The binder covered a surface of a Streptomyces NUDIX domain-containing protein where strand residues lay beside a cluster of helix-borne glutamates, bordered by loops carrying aromatic and basic side chains. The binder was a nanobody, numbered here sequentially along its chain rather than by an antibody scheme. All structures and binding outcomes were computed, not measured.

Target sequence: MSRAVTSLLRRHRRQLRPDEPRWHPRATGSLALWQLDGDIALVLPTYNQRGWYLPGGALEQDEDPERALSRELLEETGLRRQPLRLLVIESVRADPARGKPAGENYIWQVEPPTRQEWDNIRLPPQELKDKRLVPPSDLGQFVRPALERRIRTALKAQATNTTLYLPPSH

Starting nanobody sequence: QVQLVESGGGLVQAGDSLRLSCAASGRFNSKDDRGWFRQAPGKERERVASIRGRSGRTDYADSVKGRFTISRDNAKRTLYLQMNTLKPEDTAVYYCAAQDKYFESYWGQGTQVTVSS

Each mutant was made from the current lead, initially the starting nanobody, and compared with it. All replacements were in the binder and were carried forward only where stated.

Lys31Ala removed a CDR1 lysine that formed a salt bridge with target Glu127. With this replacement, contact with the target was expected to weaken. No reliable bound structure emerged, but the loss of a positive charge beside an acidic patch offered a plausible explanation.

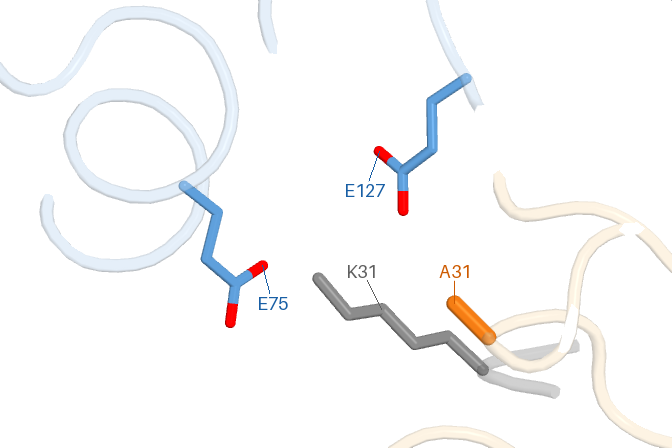
Lys31Ala is shown with target Glu75 and Glu127, with the old side chain in gray, the new one in orange and target residues in blue. Only one of the repeated predictions is pictured each time, with dashes for its possible hydrogen bonds; some don't hold up in repeat predictions, and the text doesn't count them.

Asp100Met + Phe103Arg altered CDR3, where Asp100 rested against target Tyr47 and Phe103 against target Ala27, Thr28, Gly29, Ala58 and Lys100. In the prediction, the pair appeared to compromise binding severely. The binder could not be placed with confidence. Arginine may have suited a site of small, uncharged residues and a lysine poorly, although its effect was not isolated.

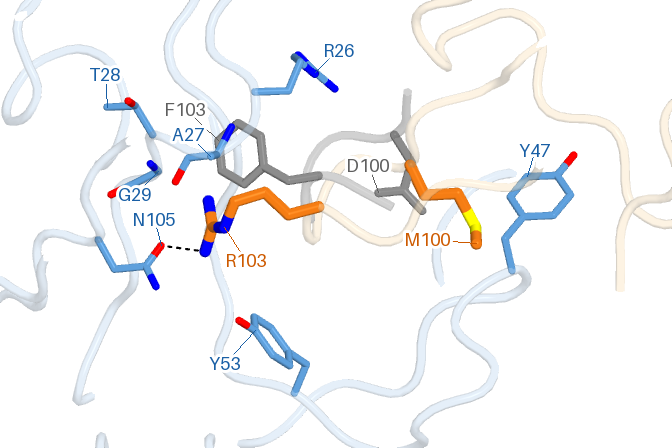
Asp100Met + Phe103Arg is shown with target Ala27, Thr28, Gly29 and Tyr47.

Tyr106Gly removed a CDR3 ring that only grazed target Tyr47 and Asn48. Predicted binding was on par with that of the current lead. Glycine made no persistent contact, while binder Arg27 gained a hydrogen bond to the target Gln126 backbone and binder Asn29 one to target Glu127. The ring probably contributed little in this pose.

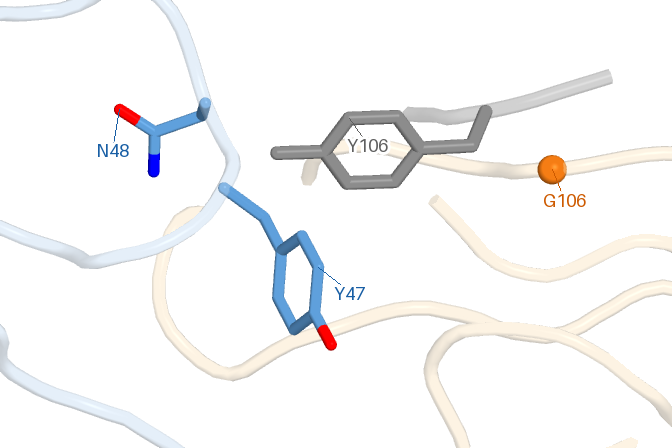
Tyr106Gly is shown with target Tyr47 and Asn48.

Lys31Leu + Gly35Arg + Arg52Lys + Tyr102Trp spanned all three CDRs. Lys31 had paired with target Glu127, Gly35 had brushed target Trp23, and Arg52 had lain against target His24 and Gln61. Tyr102 had contacted target Pro45 and Tyr53 and hydrogen-bonded to target Glu76. The mutant was predicted to bind far worse. Without a dependable pose, the cause remained unassigned, though removing the Lys31 charge may again have contributed.

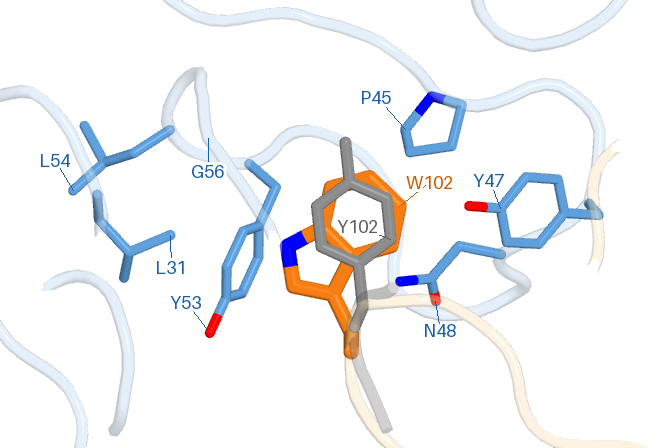
Tyr102Trp is shown with target Pro45, Tyr53, Leu54 and Gly56.

Gln99Tyr replaced a CDR3 glutamine that lay against target Trp23. Following the replacement, the modelled complex showed greatly improved binding, and this mutant became the current lead. Tyr99 contacted both Trp23 and His24 of the target. Binder Ser50 also reached that tryptophan, while binder Arg57 left target Gln61. An aromatic ring probably offered these target rings a broader packing surface than the flexible amide had.

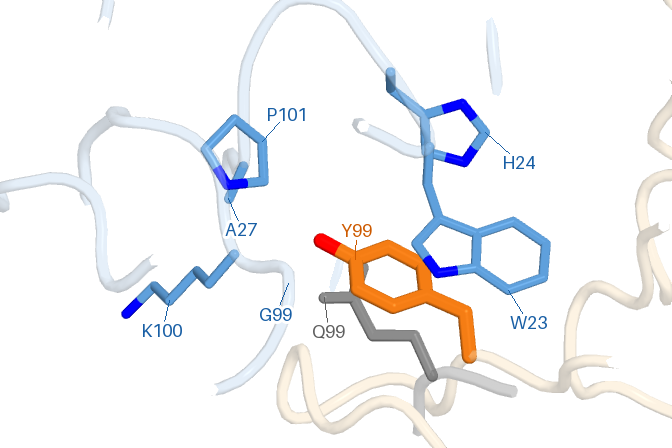
Gln99Tyr is shown with target Trp23, His24 and Lys100.

Asp100Ser shortened a CDR3 residue that now made only glancing contact with target Tyr47. The computed outcome was a probable impairment. Ser100 settled against that tyrosine, and binder Lys101 and Tyr106 gained hydrogen bonds to the backbones of target Gly56 and Tyr47, respectively. Binder Arg27 lost its contact with target Tyr47, but these changes did not clearly explain the decline.

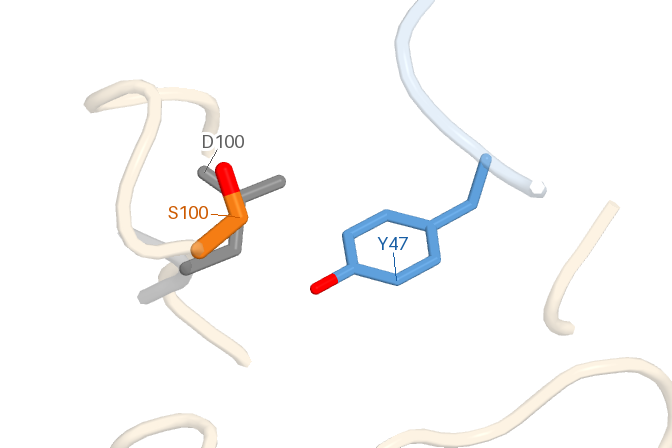
Asp100Ser is shown with target Tyr47.

In Phe28Ile + Ser105Asp, the original Phe28 had skimmed target Gln126, and Ser105 had hydrogen-bonded to target Trp23 and the target Arg98 backbone. With both applied, binding was expected to weaken sharply. Ile28 grazed target Tyr47, and Asp105 formed salt bridges with target Arg98 and Lys100. These apparently failed to offset losses in this setting, which included the serine's hydrogen bonds and the bridge from binder Arg57 to target Asp62.

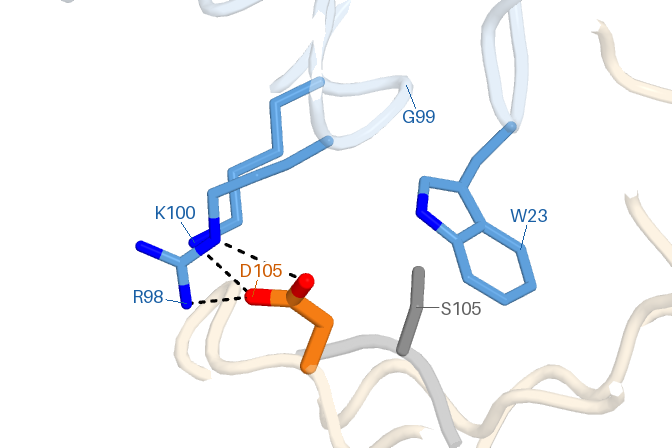
Ser105Asp is shown with target Trp23, Arg98, Gly99 and Lys100.

Asn29Tyr + Ser50Thr + Arg52Ser + Arg57Asn mainly altered CDR2. Asn29 had lightly touched target Tyr47 and Glu127, and Ser50 had contacted target Trp23. Arg52 had hydrogen-bonded to target His24 and touched target Gln61, while Arg57 had paired with target Asp62. The set appeared to compromise modelled binding heavily. Tyr29 hydrogen-bonded to target Glu127 and Thr50 kept the tryptophan contact, but Ser52 scarcely reached target Glu60 and Asn57 disengaged. Losing long, basic side chains near acidic target residues was a likely cost.

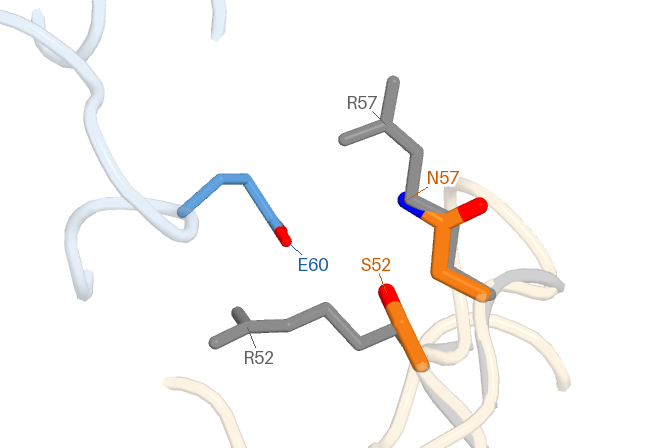
Arg52Ser + Arg57Asn is shown with target Glu60, with the old binder laid onto the new pose.

Arg52Ser + Tyr99Glu + Tyr102Trp + Ser105Asp changed the arginine on target His24 and Gln61, the tyrosine on target Trp23 and His24, the tyrosine on target Pro45, Tyr47 and Tyr53, and the serine bonded to target Trp23 and Arg98. Predicted binding was far inferior to that of the current lead. Ser52 lost contact, Glu99 paired with target Lys100, and Asp105 with target Arg98. Trp102 lay against target Val43, Pro45 and Tyr53 and bonded to the target Leu54 backbone. The new salt bridges may not have repaid the interactions lost around target Trp23 and His24.

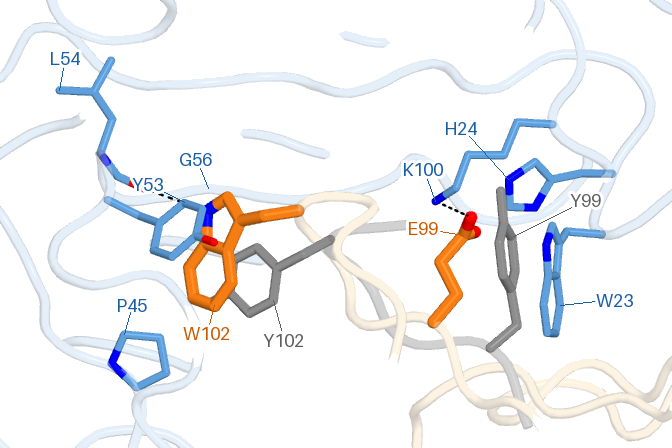
Tyr99Glu + Tyr102Trp is shown with target Trp23, Pro45, Tyr53, Leu54 and Lys100.

In Arg27Met + Arg54Tyr + Tyr102Phe + Phe103Tyr, Arg27 had touched target Tyr47, and Arg54 had bridged to target Glu60, Glu72 and Glu75. Tyr102 had rested on target Pro45, Tyr47 and Tyr53, and Phe103 on target Ala27, Thr28, Ala58 and Lys100. The mutant was computed to bind much worse. Its placement was uncertain, leaving the loss of the Arg54 salt bridges as one possible cause among several.

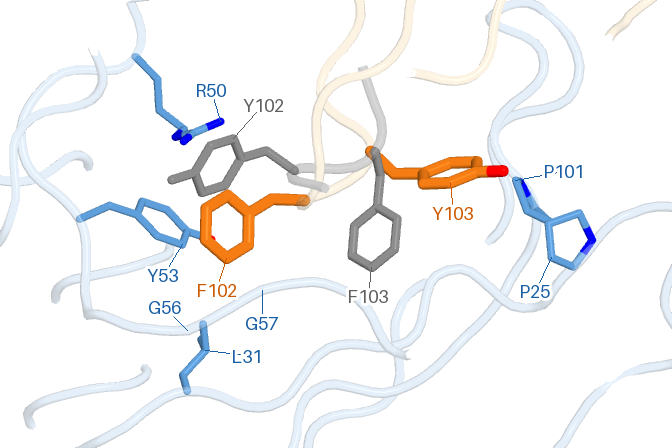
Tyr102Phe + Phe103Tyr is shown with target Pro25, Leu31, Tyr53 and Gly56.

Gly35Met + Tyr102Trp + Phe103Leu + Ser105Asp replaced the same two CDR3 rings, along with the glycine that brushed target Trp23 and the serine bonded to target Trp23 and Arg98. The resulting complex showed improved predicted binding, and the mutant became the current lead.

The pose shifted. Met35 met target Pro25, while Trp102 contacted target Val43, Pro45, Tyr53 and Leu128 and hydrogen-bonded to the target Leu54 backbone. Leu103 lay against target Arg26, Ala27 and Ala58, and Asp105 bridged to target Arg98 and Lys100. The framework gained contacts with target Tyr47, Ala97 and Gly99 as hydrogen bonds to target His24 disappeared. Because Trp102 and Asp105 had also occurred in poorer mutants, the benefit probably depended on the combination and its altered pose.

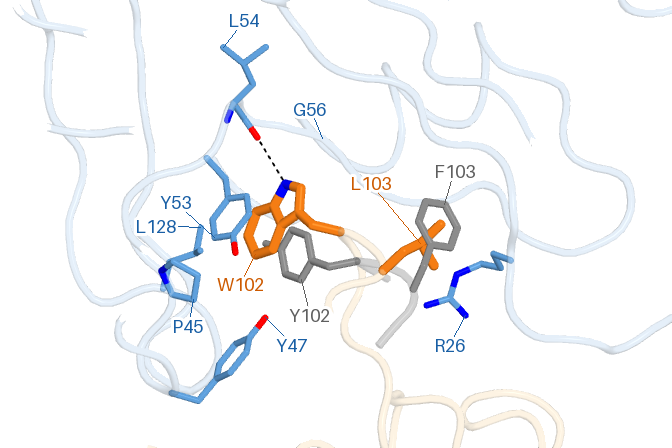
Tyr102Trp + Phe103Leu is shown with target Arg26, Pro45, Tyr53, Leu54 and Leu128.

Phe28Ile + Asp32Trp changed two CDR1 residues that had no stable target contact in the current lead. The prediction was a probable improvement, and both replacements were carried forward. Ile28 remained unengaged, whereas Trp32 settled against target Tyr47. Binder Val2 and Tyr106 gained contacts with target Gln49, though binder Met35 left target Pro25. Aromatic packing by Trp32 was a plausible explanation, but this mutant did not separate the two replacements.

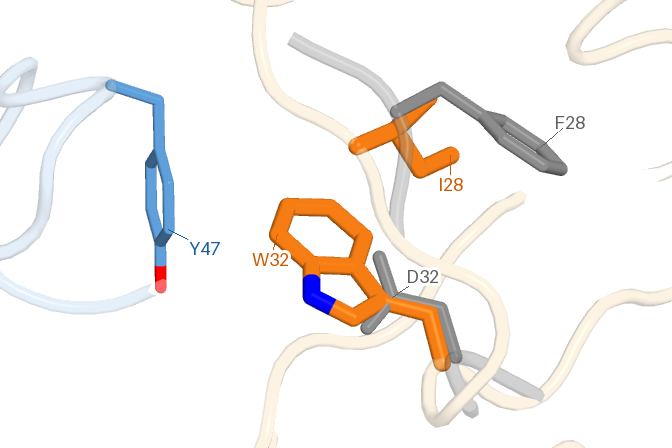
Phe28Ile + Asp32Trp is shown with target Tyr47.

Trp32Asp + Leu103Phe restored two starting residues, replacing the tryptophan on target Tyr47 and the leucine on target Arg26, Ala27 and Ala58. Association with the target was expected to weaken greatly. Asp32 made no lasting contact, and Phe103 lay against target Ala27, Thr28 and Ala58 without the leucine's backbone hydrogen bond to target Lys100. Binder Tyr106 also left target Tyr47, suggesting a looser hold on that loop.

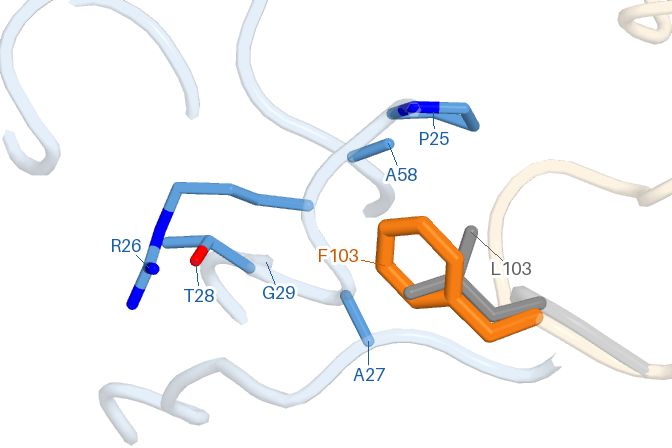
Leu103Phe is shown with target Arg26, Ala27, Thr28 and Ala58.

In Met35Gln + Arg52Thr + Asp105Gly + Tyr106Trp, Met35 had touched target Arg26, and Arg52 target Pro25. Asp105 had bridged to target Arg98 and Lys100, while Tyr106 had rested on target Tyr47, Gln49 and Arg50. The combination appeared to compromise computed binding. Gln35 made only marginal contacts, whereas Thr52 and Trp106 largely kept their predecessors' partners. Gly105 retained a backbone hydrogen bond to target Arg50 but could form no salt bridges, which may have contributed to the decline.

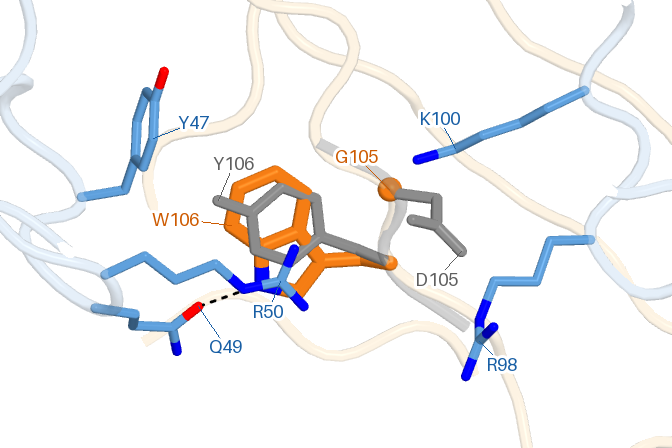
Asp105Gly + Tyr106Trp is shown with target Tyr47, Gln49, Arg50, Arg98 and Lys100.

Met35Gly + Tyr99Arg removed the methionine on target Arg26 and a tyrosine that now lay against target Lys100 and hydrogen-bonded to the target Arg98 backbone. In predicted binding, the mutant fell far below the current lead. Gly35 lost contact, and Arg99 merely skimmed target Ala27, Lys100 and Pro101. Reduced packing and a positive charge beside a basic loop were both plausible causes.

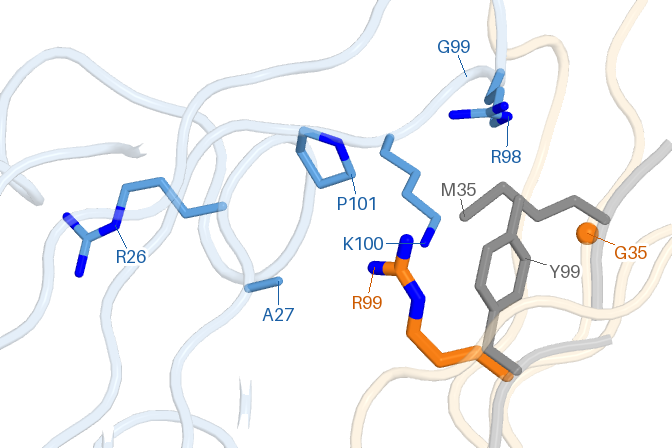
Met35Gly + Tyr99Arg is shown with target Arg26, Ala27, Arg98 and Lys100.

In Trp32Asp + Arg52Ser + Tyr99Glu + Trp102Tyr, Trp32 had contacted target Tyr47, Arg52 target Pro25, and Tyr99 target Arg98 and Lys100. Trp102 had engaged target Val43, Pro45, Tyr53 and Leu54. The mutant was predicted to bind far more weakly. Asp32 and Ser52 were unengaged, Glu99 paired with target Lys100, and Tyr102 hydrogen-bonded to target Glu76 but no longer reached target Val43 or Leu54. The polar gains apparently did not make up for the lost packing.

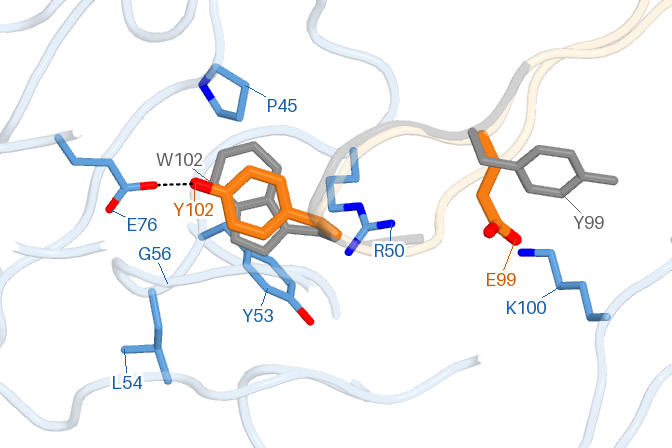
Tyr99Glu + Trp102Tyr is shown with target Pro45, Tyr53, Leu54, Glu76 and Lys100.

Leu103Phe alone replaced the leucine that contacted target Arg26, Ala27 and Ala58 and bonded through its backbone to target Lys100. The modelled complex showed essentially unchanged binding, and leucine was retained. Phe103 kept that bond and lay against target Arg26, Ala27 and Lys100, so either hydrophobic residue seemed acceptable. The large decline with Trp32Asp + Leu103Phe therefore pointed to the loss of Trp32.

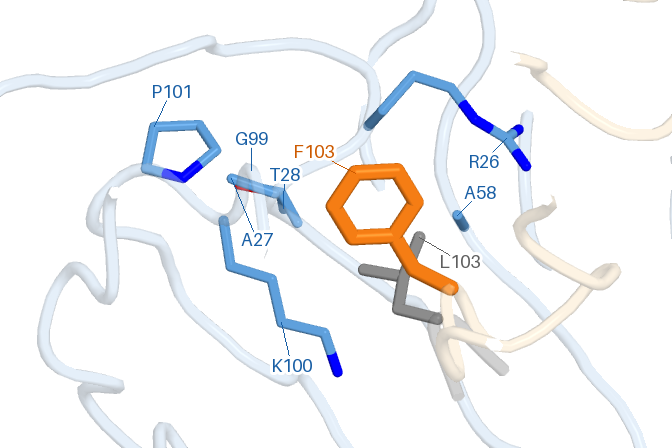
Leu103Phe is shown with target Arg26, Ala27, Ala58 and Lys100.

In Asp33Tyr + Ser50Asp + Arg54Lys + Tyr106His, Asp33 and Ser50 had only grazed target Arg26. Arg54 had bridged to target Glu60 and Glu75, and Tyr106 had covered target Tyr47, Gln49 and Arg50. The computed outcome was a probable large impairment. Tyr33 met target His24, Asp50 brushed target Trp23, Lys54 paired only with target Glu60, and His106 moved to target Asn48. Binder Lys31 also lost its bridges to target Glu75 and Glu127, so poorer pairing with the acidic patch likely contributed.

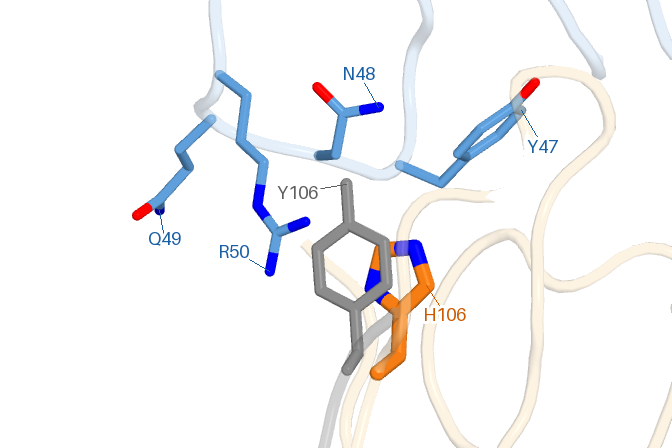
Tyr106His is shown with target Tyr47, Asn48, Gln49 and Arg50.

The best design overall carried Phe28Ile + Asp32Trp + Gly35Met + Gln99Tyr + Tyr102Trp + Phe103Leu + Ser105Asp. It was predicted to bind far better than the starting nanobody, with a confidently modelled interface.

Final nanobody sequence: QVQLVESGGGLVQAGDSLRLSCAASGRINSKWDRMWFRQAPGKERERVASIRGRSGRTDYADSVKGRFTISRDNAKRTLYLQMNTLKPEDTAVYYCAAYDKWLEDYWGQGTQVTVSS

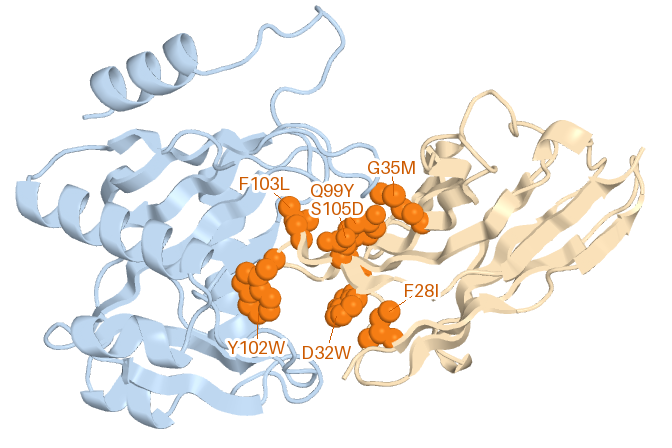
The whole final complex is shown with the target in pale blue, the binder in pale orange and side chains that differ from the start as orange spheres.

The predictions favored a binder that matched the target's charged patches and packed against the surface between them. Binder Lys31, Arg54 and Lys101 supplied positive charge to target Glu60, Glu72, Glu75, Glu76 and Glu127. Acidic binder Glu104 paired with target Arg50 and Arg144, and Asp105 with target Arg98 and Lys100. Among these binder positions, only Lys31 was tested alone.

The clearest support for aromatic side chains was at binder Tyr99, which ended against target Lys100, and Trp32, on target Tyr47. Binder position 103 accepted leucine or phenylalanine near target Ala27. Binder Trp102 fitted against target Val43, Pro45 and Tyr53 while bonding to the target backbone, although, like Met35 and Asp105, it was favored only as part of a combination. The predictions argued against removing the binder's Lys31 charge or Trp32 ring, and against serine at position 100. With less certainty, because the replacements came in groups, they also disfavored either charge at binder position 99, arginine at 103 and loss of the CDR2 arginines.